Biochemist: The target is an exonuclease domain-containing protein, or possibly one domain of it: MKTVYLDTETTGISDDDEIVEITIIDDDGKPIVNTLVKPVYHSNWPGAERVHGISPIDVRHAPTQSQISDKIRDAVKDTRVVIYNSPFDSKFLPELEDAAEIKCAMRAFAEFNKSRWKSLTNATKIIGYEWEGAHRALADTLALRAVWKHIQ

The starting design is a 76-residue minibinder: QVIRTEDGKIVFYAVSKEPVYDYHNLIDIIDEMMDELEEEHPEELKGKKYEIEVYLEEVEEGGGEVTVARLRVKVE

The predicted pose of the binder on its target:
Amino acid sequence: MKTVYLDTETTGISDDDEIVEITIIDDDGKPIVNTLVKPVYHSNWPGAERVHGISPIDVRHAPTQSQISDKIRDAVKDTRVVIYNSPFDSKFLPELEDAAEIKCAMRAFAEFNKSRWKSLTNATKIIGYEWEGAHRALADTLALRAVWKHIQ
Amino acid sequence: QVIRTEDGKIVFYAVSKEPVYDYHNLIDIIDEMMDELEEEHPEELKGKKYEIEVYLEEVEEGGGEVTVARLRVKVE
Repeated sequence: MKTVYLDTETTGISDDDEIVEITIIDDDGKPIVNTLVKPVYHSNWPGAERVHGISPIDVRHAPTQSQISDKIRDAVKDTRVVIYNSPFDSKFLPELEDAAEIKCAMRAFAEFNKSRWKSLTNATKIIGYEWEGAHRALADTLALRAVWKHIQ
Repeated sequence: QVIRTEDGKIVFYAVSKEPVYDYHNLIDIIDEMMDELEEEHPEELKGKKYEIEVYLEEVEEGGGEVTVARLRVKVE
């Protein structure tokens, strides 16, 4: 069974928020999907933009989620999908129904570390991982992969 | 602030100093707040099971509204 790693950036934390970026990488760390996404129901997200740096202008020519849904499904079909806090991202990704299994790395790391759950930022500090680039979906997904491989 | 309950269970209350903007920053904020509480109250929290309740609250700050995280931490 192949393993893939997935992370998103969103307009916010609410159930009615939308993704603005998605990255899926394979077990070797190579991108399978790495794209900005244009939200349908949100014209701006100043709070979230402050964190991830993705503006409405950045996504103005990006595909919508529905336009890339088949690519997402193909990337996760029959795989083990690893997500740092899977219940959150799963709310935005009905495409995950095609995965063979979904693993929450946050839970797995807490078990490995014999502690309460830790943020991805804290988990990477604990294992000594140096981040590559800004806190965008690709950088977060690479960090997620590093944490998962460390605890295997 | 730390508040003890009348039923003998220890409850901690905290409010984030930083605004909440997205999920990643919320999780970082909660994680940092819990690390601080564990350092300040090791006998009550370190190695114990506890429940973290998270509430998002809009507050006025600097001429606008921002969202902060309010935690209620109940030690079992």

How does it sit?

Structural biologist: Mainly along its first helix. The preceding loop lays Tyr21 and Asp22 against the target's Val51 and its neighbours. Along the helix, Tyr23 meets the target's Asn85 and Phe88, while Ile27 through Glu38 face the target stretch from Arg116 to Asn122. These structures, and every effect on binding, come from a prediction model's judgement of the interface rather than from measurement.

Biochemist: What does D31Y/M34E do?

Structural biologist: Computed binding drops sharply, and the mutant has no reliable pose. Asp31 in the parent sequence forms a salt bridge with the target's Arg116 and hydrogen bonds to Ser119 and Asn122, while Met34 rests on Arg116. A bulky, neutral tyrosine probably cannot reproduce that network.

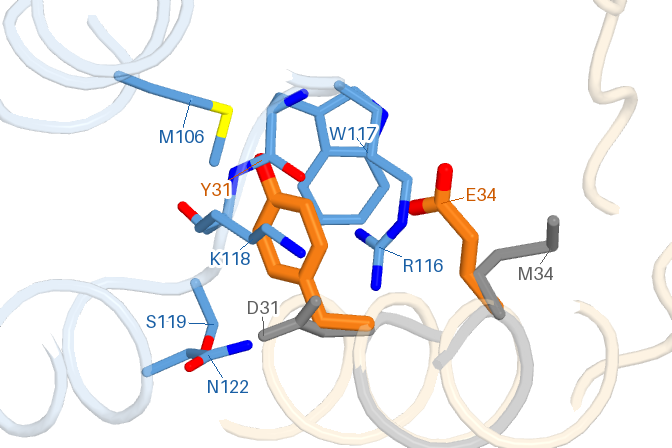
D31Y/M34E overlaid on the parent's pose near target Arg116, Ser119 and Asn122, with old side chains gray, new ones orange and target residues blue. Throughout, dashed lines are the polar contacts of just the one model drawn; the text counts only contacts that most of the models share.

Biochemist: And D22W/D31H/D35W?

Structural biologist: It is far less likely to bind, by the model, and cannot be placed with confidence. It removes two carboxylates facing the target's Arg116, and Asp35 also pairs with Lys118, so lost charge pairing is a plausible cause.

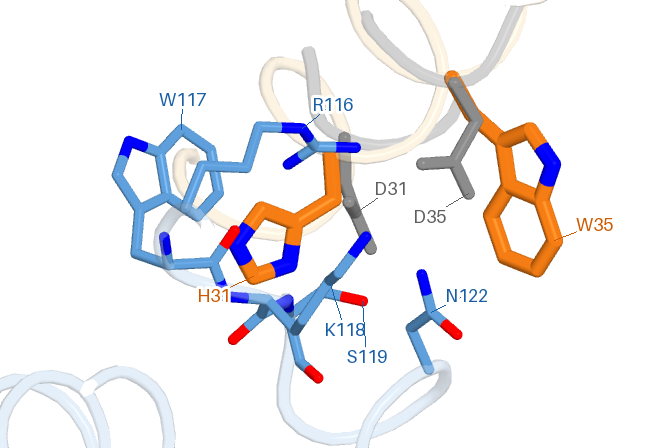
D31H and D35W overlaid on the parent's pose beside target Arg116, Lys118 and Asn122.

Biochemist: What about D22I/H24R?

Structural biologist: Predicted affinity rises. Asp22 sits near the target's like-charged Glu9; isoleucine removes that charge, keeps the packing on Ala48 and Val51, and adds Gly12. His24 only grazes an acidic patch on the target, whereas the longer, positive Arg24 forms salt bridges with Glu9 and Asp140 and hydrogen bonds to the His135 backbone. Either substitution could be responsible, and both enter the parent sequence.

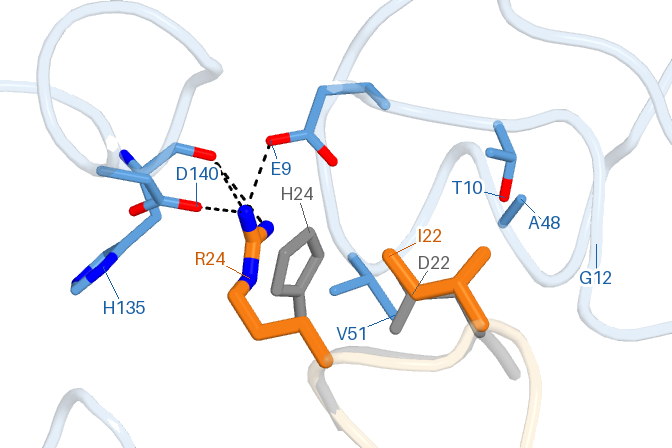
D22I/H24R among target Glu9, Gly12, Val51, His135 and Asp140.

Biochemist: How does I27Q/D31V/L56F fare?

Structural biologist: It is greatly inferior by the score, with no dependable pose. Valine cannot make Asp31's side-chain bonds, glutamine makes the contact with the target's Trp117 polar, and phenylalanine adds bulk where Leu56 meets the target's Ile13. Any of these might contribute.

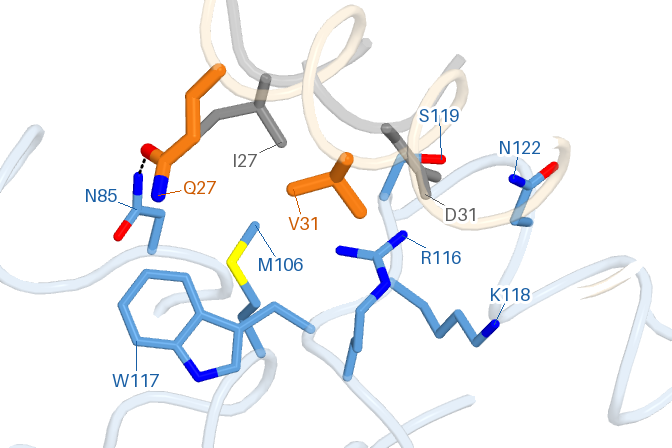
D31V and I27Q near target Arg116, Trp117 and Ser119.

Biochemist: And Y21F/I22S?

Structural biologist: Computed binding goes down. Phe21 gains a backbone hydrogen bond to the target's Ala48 but leaves Val51, and the smaller Ser22 no longer reaches Gly12. Thinner nonpolar packing may be the cost.

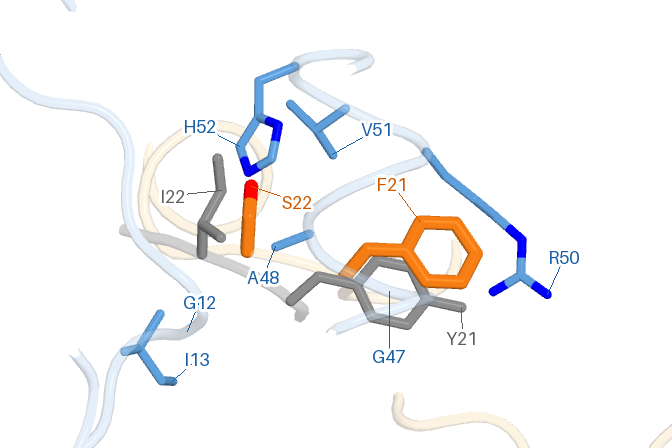
Y21F/I22S beside target Gly12, Ala48 and Val51.

Biochemist: What happens with I22H/N25E/Y50Q?

Structural biologist: Predicted affinity falls steeply. His22 hydrogen bonds to the target's Glu9 but gives up Gly12 and Ala48. The binder's residues 21 and 25 slip from the target's Val51, and its residue 50 largely leaves Arg116. New polar contacts apparently don't repay the lost packing.

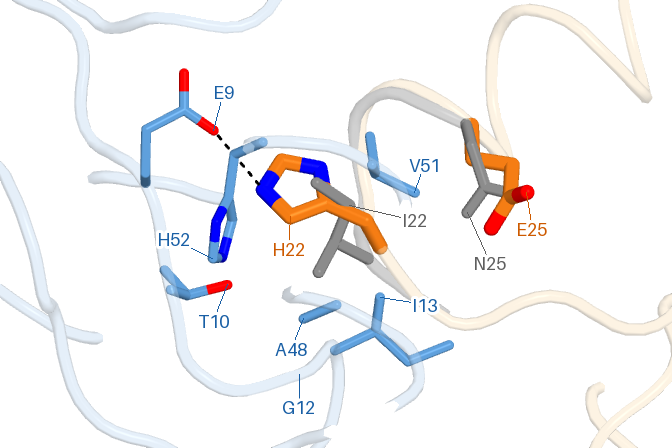
I22H and N25E around target Glu9, Ala48 and Val51.

Biochemist: And L26K/E38K/I52L?

Structural biologist: That is predicted to impair binding severely. Lys26 loses leucine's contact with the target's Ile13, and Lys38 replaces a salt bridge to Arg116 with a like charge, which probably repels. The binder's residue 52 loses its faint touch on the target's Trp117.

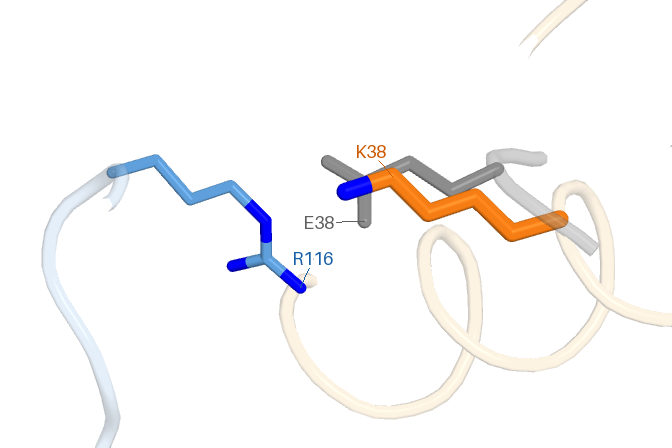
E38K next to target Arg116.

Biochemist: What of Y23N/I30V/D35T?

Structural biologist: This mutant is superior by the score and becomes the parent sequence. Asn23 still hydrogen bonds to the target's Asn85 and touches Phe88, though not Ile13, which now bonds to the backbone of the binder's Tyr21. Val30 stays on the target's Trp117, and Thr35 trades two salt bridges and a bond to Asn122 for a hydrogen bond to Arg116. The contacts don't clearly explain the gain.

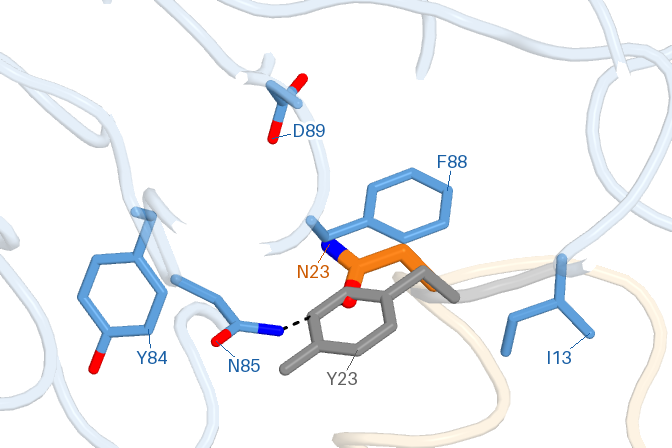
Y23N near target Ile13, Asn85 and Phe88.

Biochemist: How about Y21F/N23R/E38N?

Structural biologist: By the model, it is much less likely to bind. Arg23 gains salt bridges to the target's Asp7 and Asp89 but drops the Asn85 hydrogen bond. Phe21 lacks the backbone bond to the target's Ile13, and Asn38 scarcely reaches Arg116. Those losses seem to outweigh the new charge pairs.

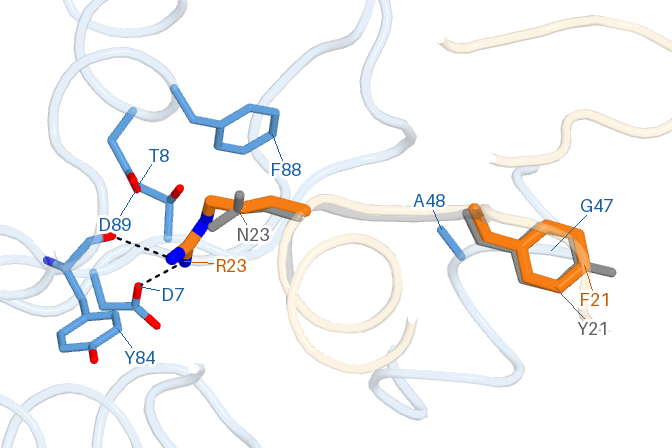
N23R and Y21F with target Asp7, Gly47, Phe88 and Asp89.

Biochemist: And I27L/I52M/E76L?

Structural biologist: Computed binding goes up, and all three are kept. Leu27 retains the target's Met106, Trp117 and Ser119 and adds Tyr84 and Asn85, perhaps because leucine branches farther from the backbone and fills this pocket better. The binder's residue 52 shifts from the target's Arg116 to Trp117, while residue 76 makes no lasting contact either way.

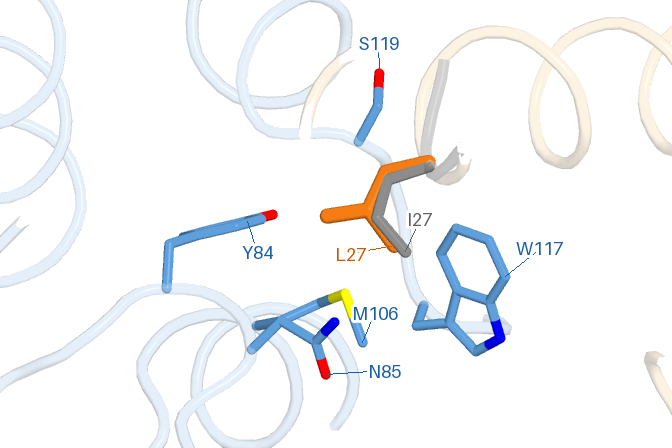
I27L among target Tyr84, Asn85, Met106 and Trp117.

Biochemist: What does N25Y/D28Y/T35P give?

Structural biologist: A large fall in predicted affinity, and no trustworthy pose. Rings replace Asn25, against the target's Val51, and Asp28, which hydrogen bonds to Ser119 and Thr121. They may crowd the interface, and proline may disrupt the binder's helix.

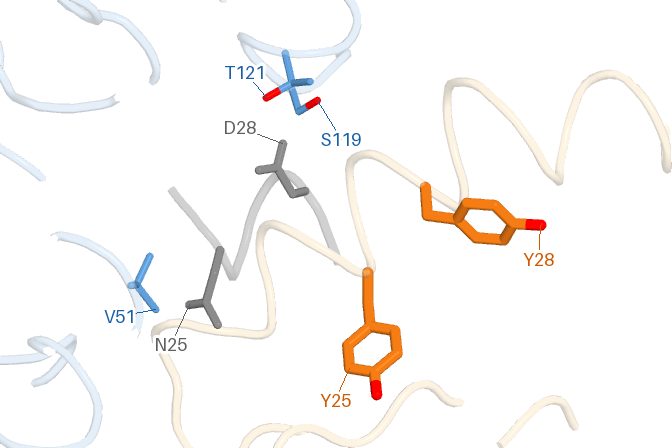
D28Y and N25Y overlaid on the parent's pose by target Val51, Ser119 and Thr121.

Biochemist: And Y21R/N23S/M52I?

Structural biologist: It is inferior by the score. Arg21 brings positive charge near the target's Arg50 and lacks the backbone bond to Ile13. Ser23 misses the target's Asn85, and the binder's Ile52 only brushes Trp117. Several modest losses probably add up.

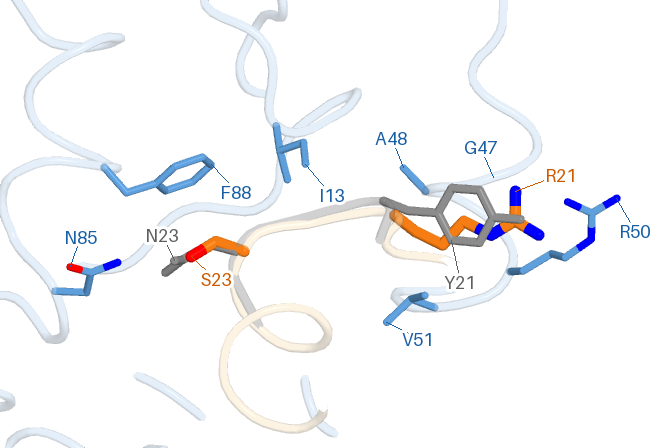
Y21R and N23S near target Ile13, Arg50 and Asn85.

Biochemist: What about L27K/M34D/E38V?

Structural biologist: Computed binding plunges. Lys27 puts a charge in a largely nonpolar pocket and loses the target's Trp117 and Asn85. Asp34 gains a salt bridge to the target's Arg116, but the binder's residues 31, 35 and 38 all lose their bonds to it, which looks a poor exchange.

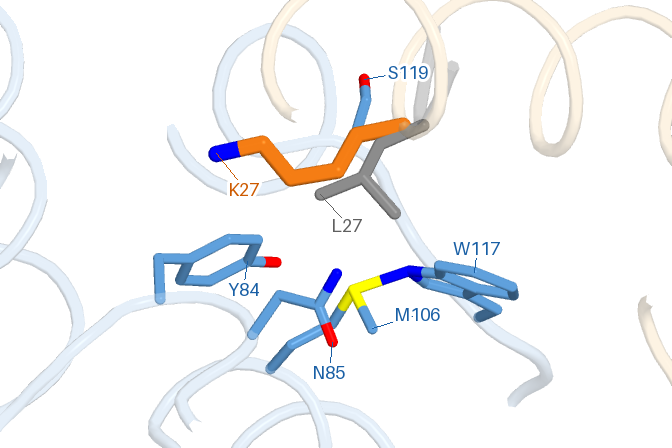
L27K among target Tyr84, Met106 and Trp117.

Biochemist: And D31W/M34Y/T35D?

Structural biologist: The model finds it far less likely to bind and settles on no pose. Asp35 occurs in earlier, well-placed designs, so suspicion falls on the two rings facing the target's Arg116, especially the one displacing Asp31.

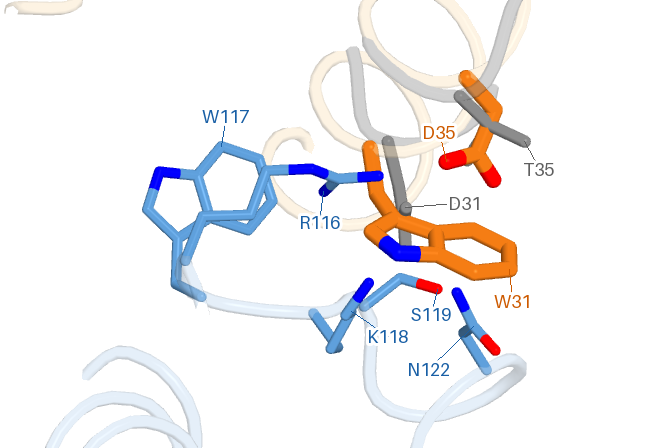
D31W and T35D overlaid on the parent's pose near target Arg116, Lys118 and Asn122.

Biochemist: How does E32D/L71I do?

Structural biologist: Predicted affinity is essentially unchanged, so the parent sequence stays. Asp32 picks up a hydrogen bond to the target's Asn122, to no evident benefit, and the binder's residue 71 remains off the interface.

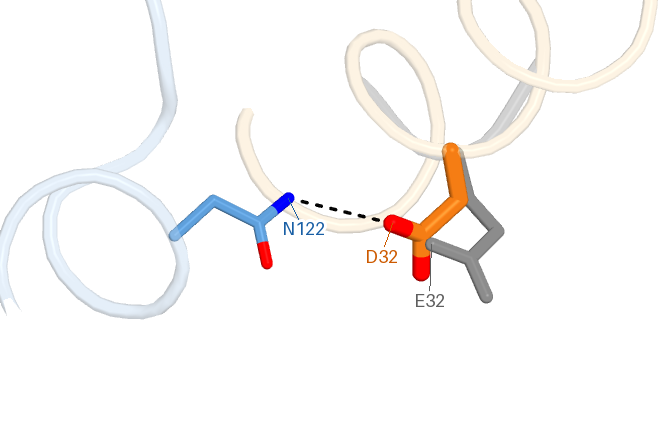
E32D beside target Asn122.

Biochemist: And L27I/V30I/T35D?

Structural biologist: Restoring those starting residues is predicted to impair binding greatly. Ile27 loses the target's Tyr84 and Asn85, Ile30 still touches Trp117, and Asp35 regains a salt bridge to Arg116. The binder's Asp28 also loses its bond to the target's Thr121. This fits a preference for leucine at 27, without isolating it.

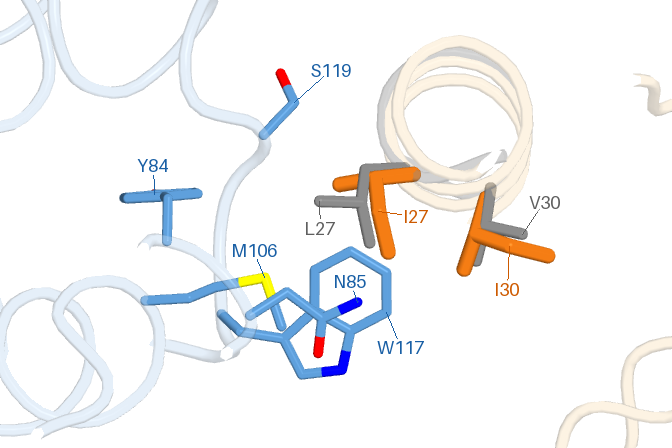
L27I and V30I near target Tyr84, Asn85 and Trp117.

Biochemist: What about N23L/D28H/D31Y?

Structural biologist: Computed binding goes down a long way, leaving no credible pose. All three substitutions remove small hydrogen-bonding side chains, which probably undoes the links to the target's Asn85, Ser119, Thr121 and Asn122.

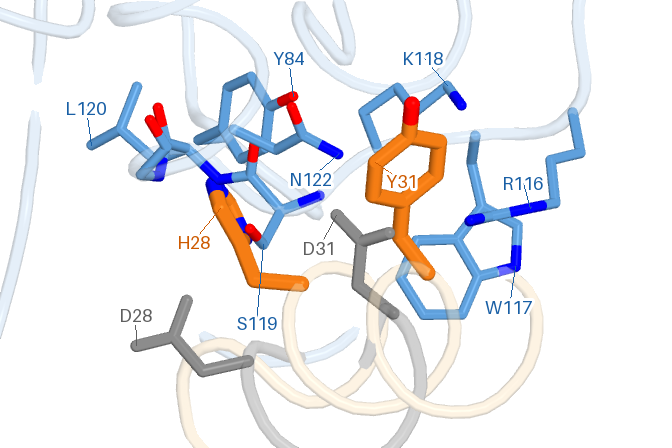
D31Y and D28H overlaid on the parent's pose by target Arg116, Ser119, Thr121 and Asn122.

Biochemist: Which design comes out best overall?

Structural biologist: The one carrying D22I/Y23N/H24R/I27L/I30V/D35T/I52M/E76L. It is far superior to the start by the score, and its predicted interface is confident. Its sequence is: QVIRTEDGKIVFYAVSKEPVYINRNLLDIVDEMMTELEEEHPEELKGKKYEMEVYLEEVEEGGGEVTVARLRVKVL

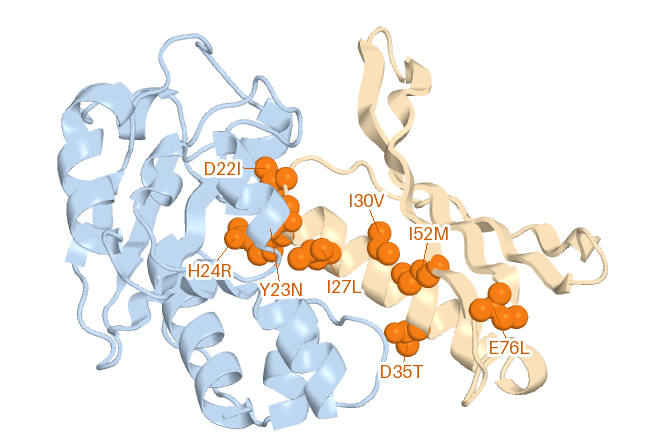
The final complex, with the target pale blue, the binder pale orange and side chains that differ from the start as orange spheres.

Biochemist: So what does this target want from a binder?

Structural biologist: The predictions favor small acidic side chains at binder positions 28 and 31, bonding to the target's Arg116 to Asn122 stretch, and Glu38 paired with Arg116. Every mutant replacing Asp31 loses its pose, though each carries other substitutions too. They also favor Arg24 at the target's Glu9 and Asp140, and Asn23 bonded to Asn85.

For packing, they favor Tyr21 and a nonpolar Ile22 against the target's Val51, Leu26 on Ile13, Leu27 between Tyr84, Met106 and Trp117, and Val30 and Met52 on Trp117. They argue against bulky rings at binder positions 28 and 31, polar or charged residues at 26 and 27, proline in the helix, and positive charge beside the target's Arg116 or Arg50.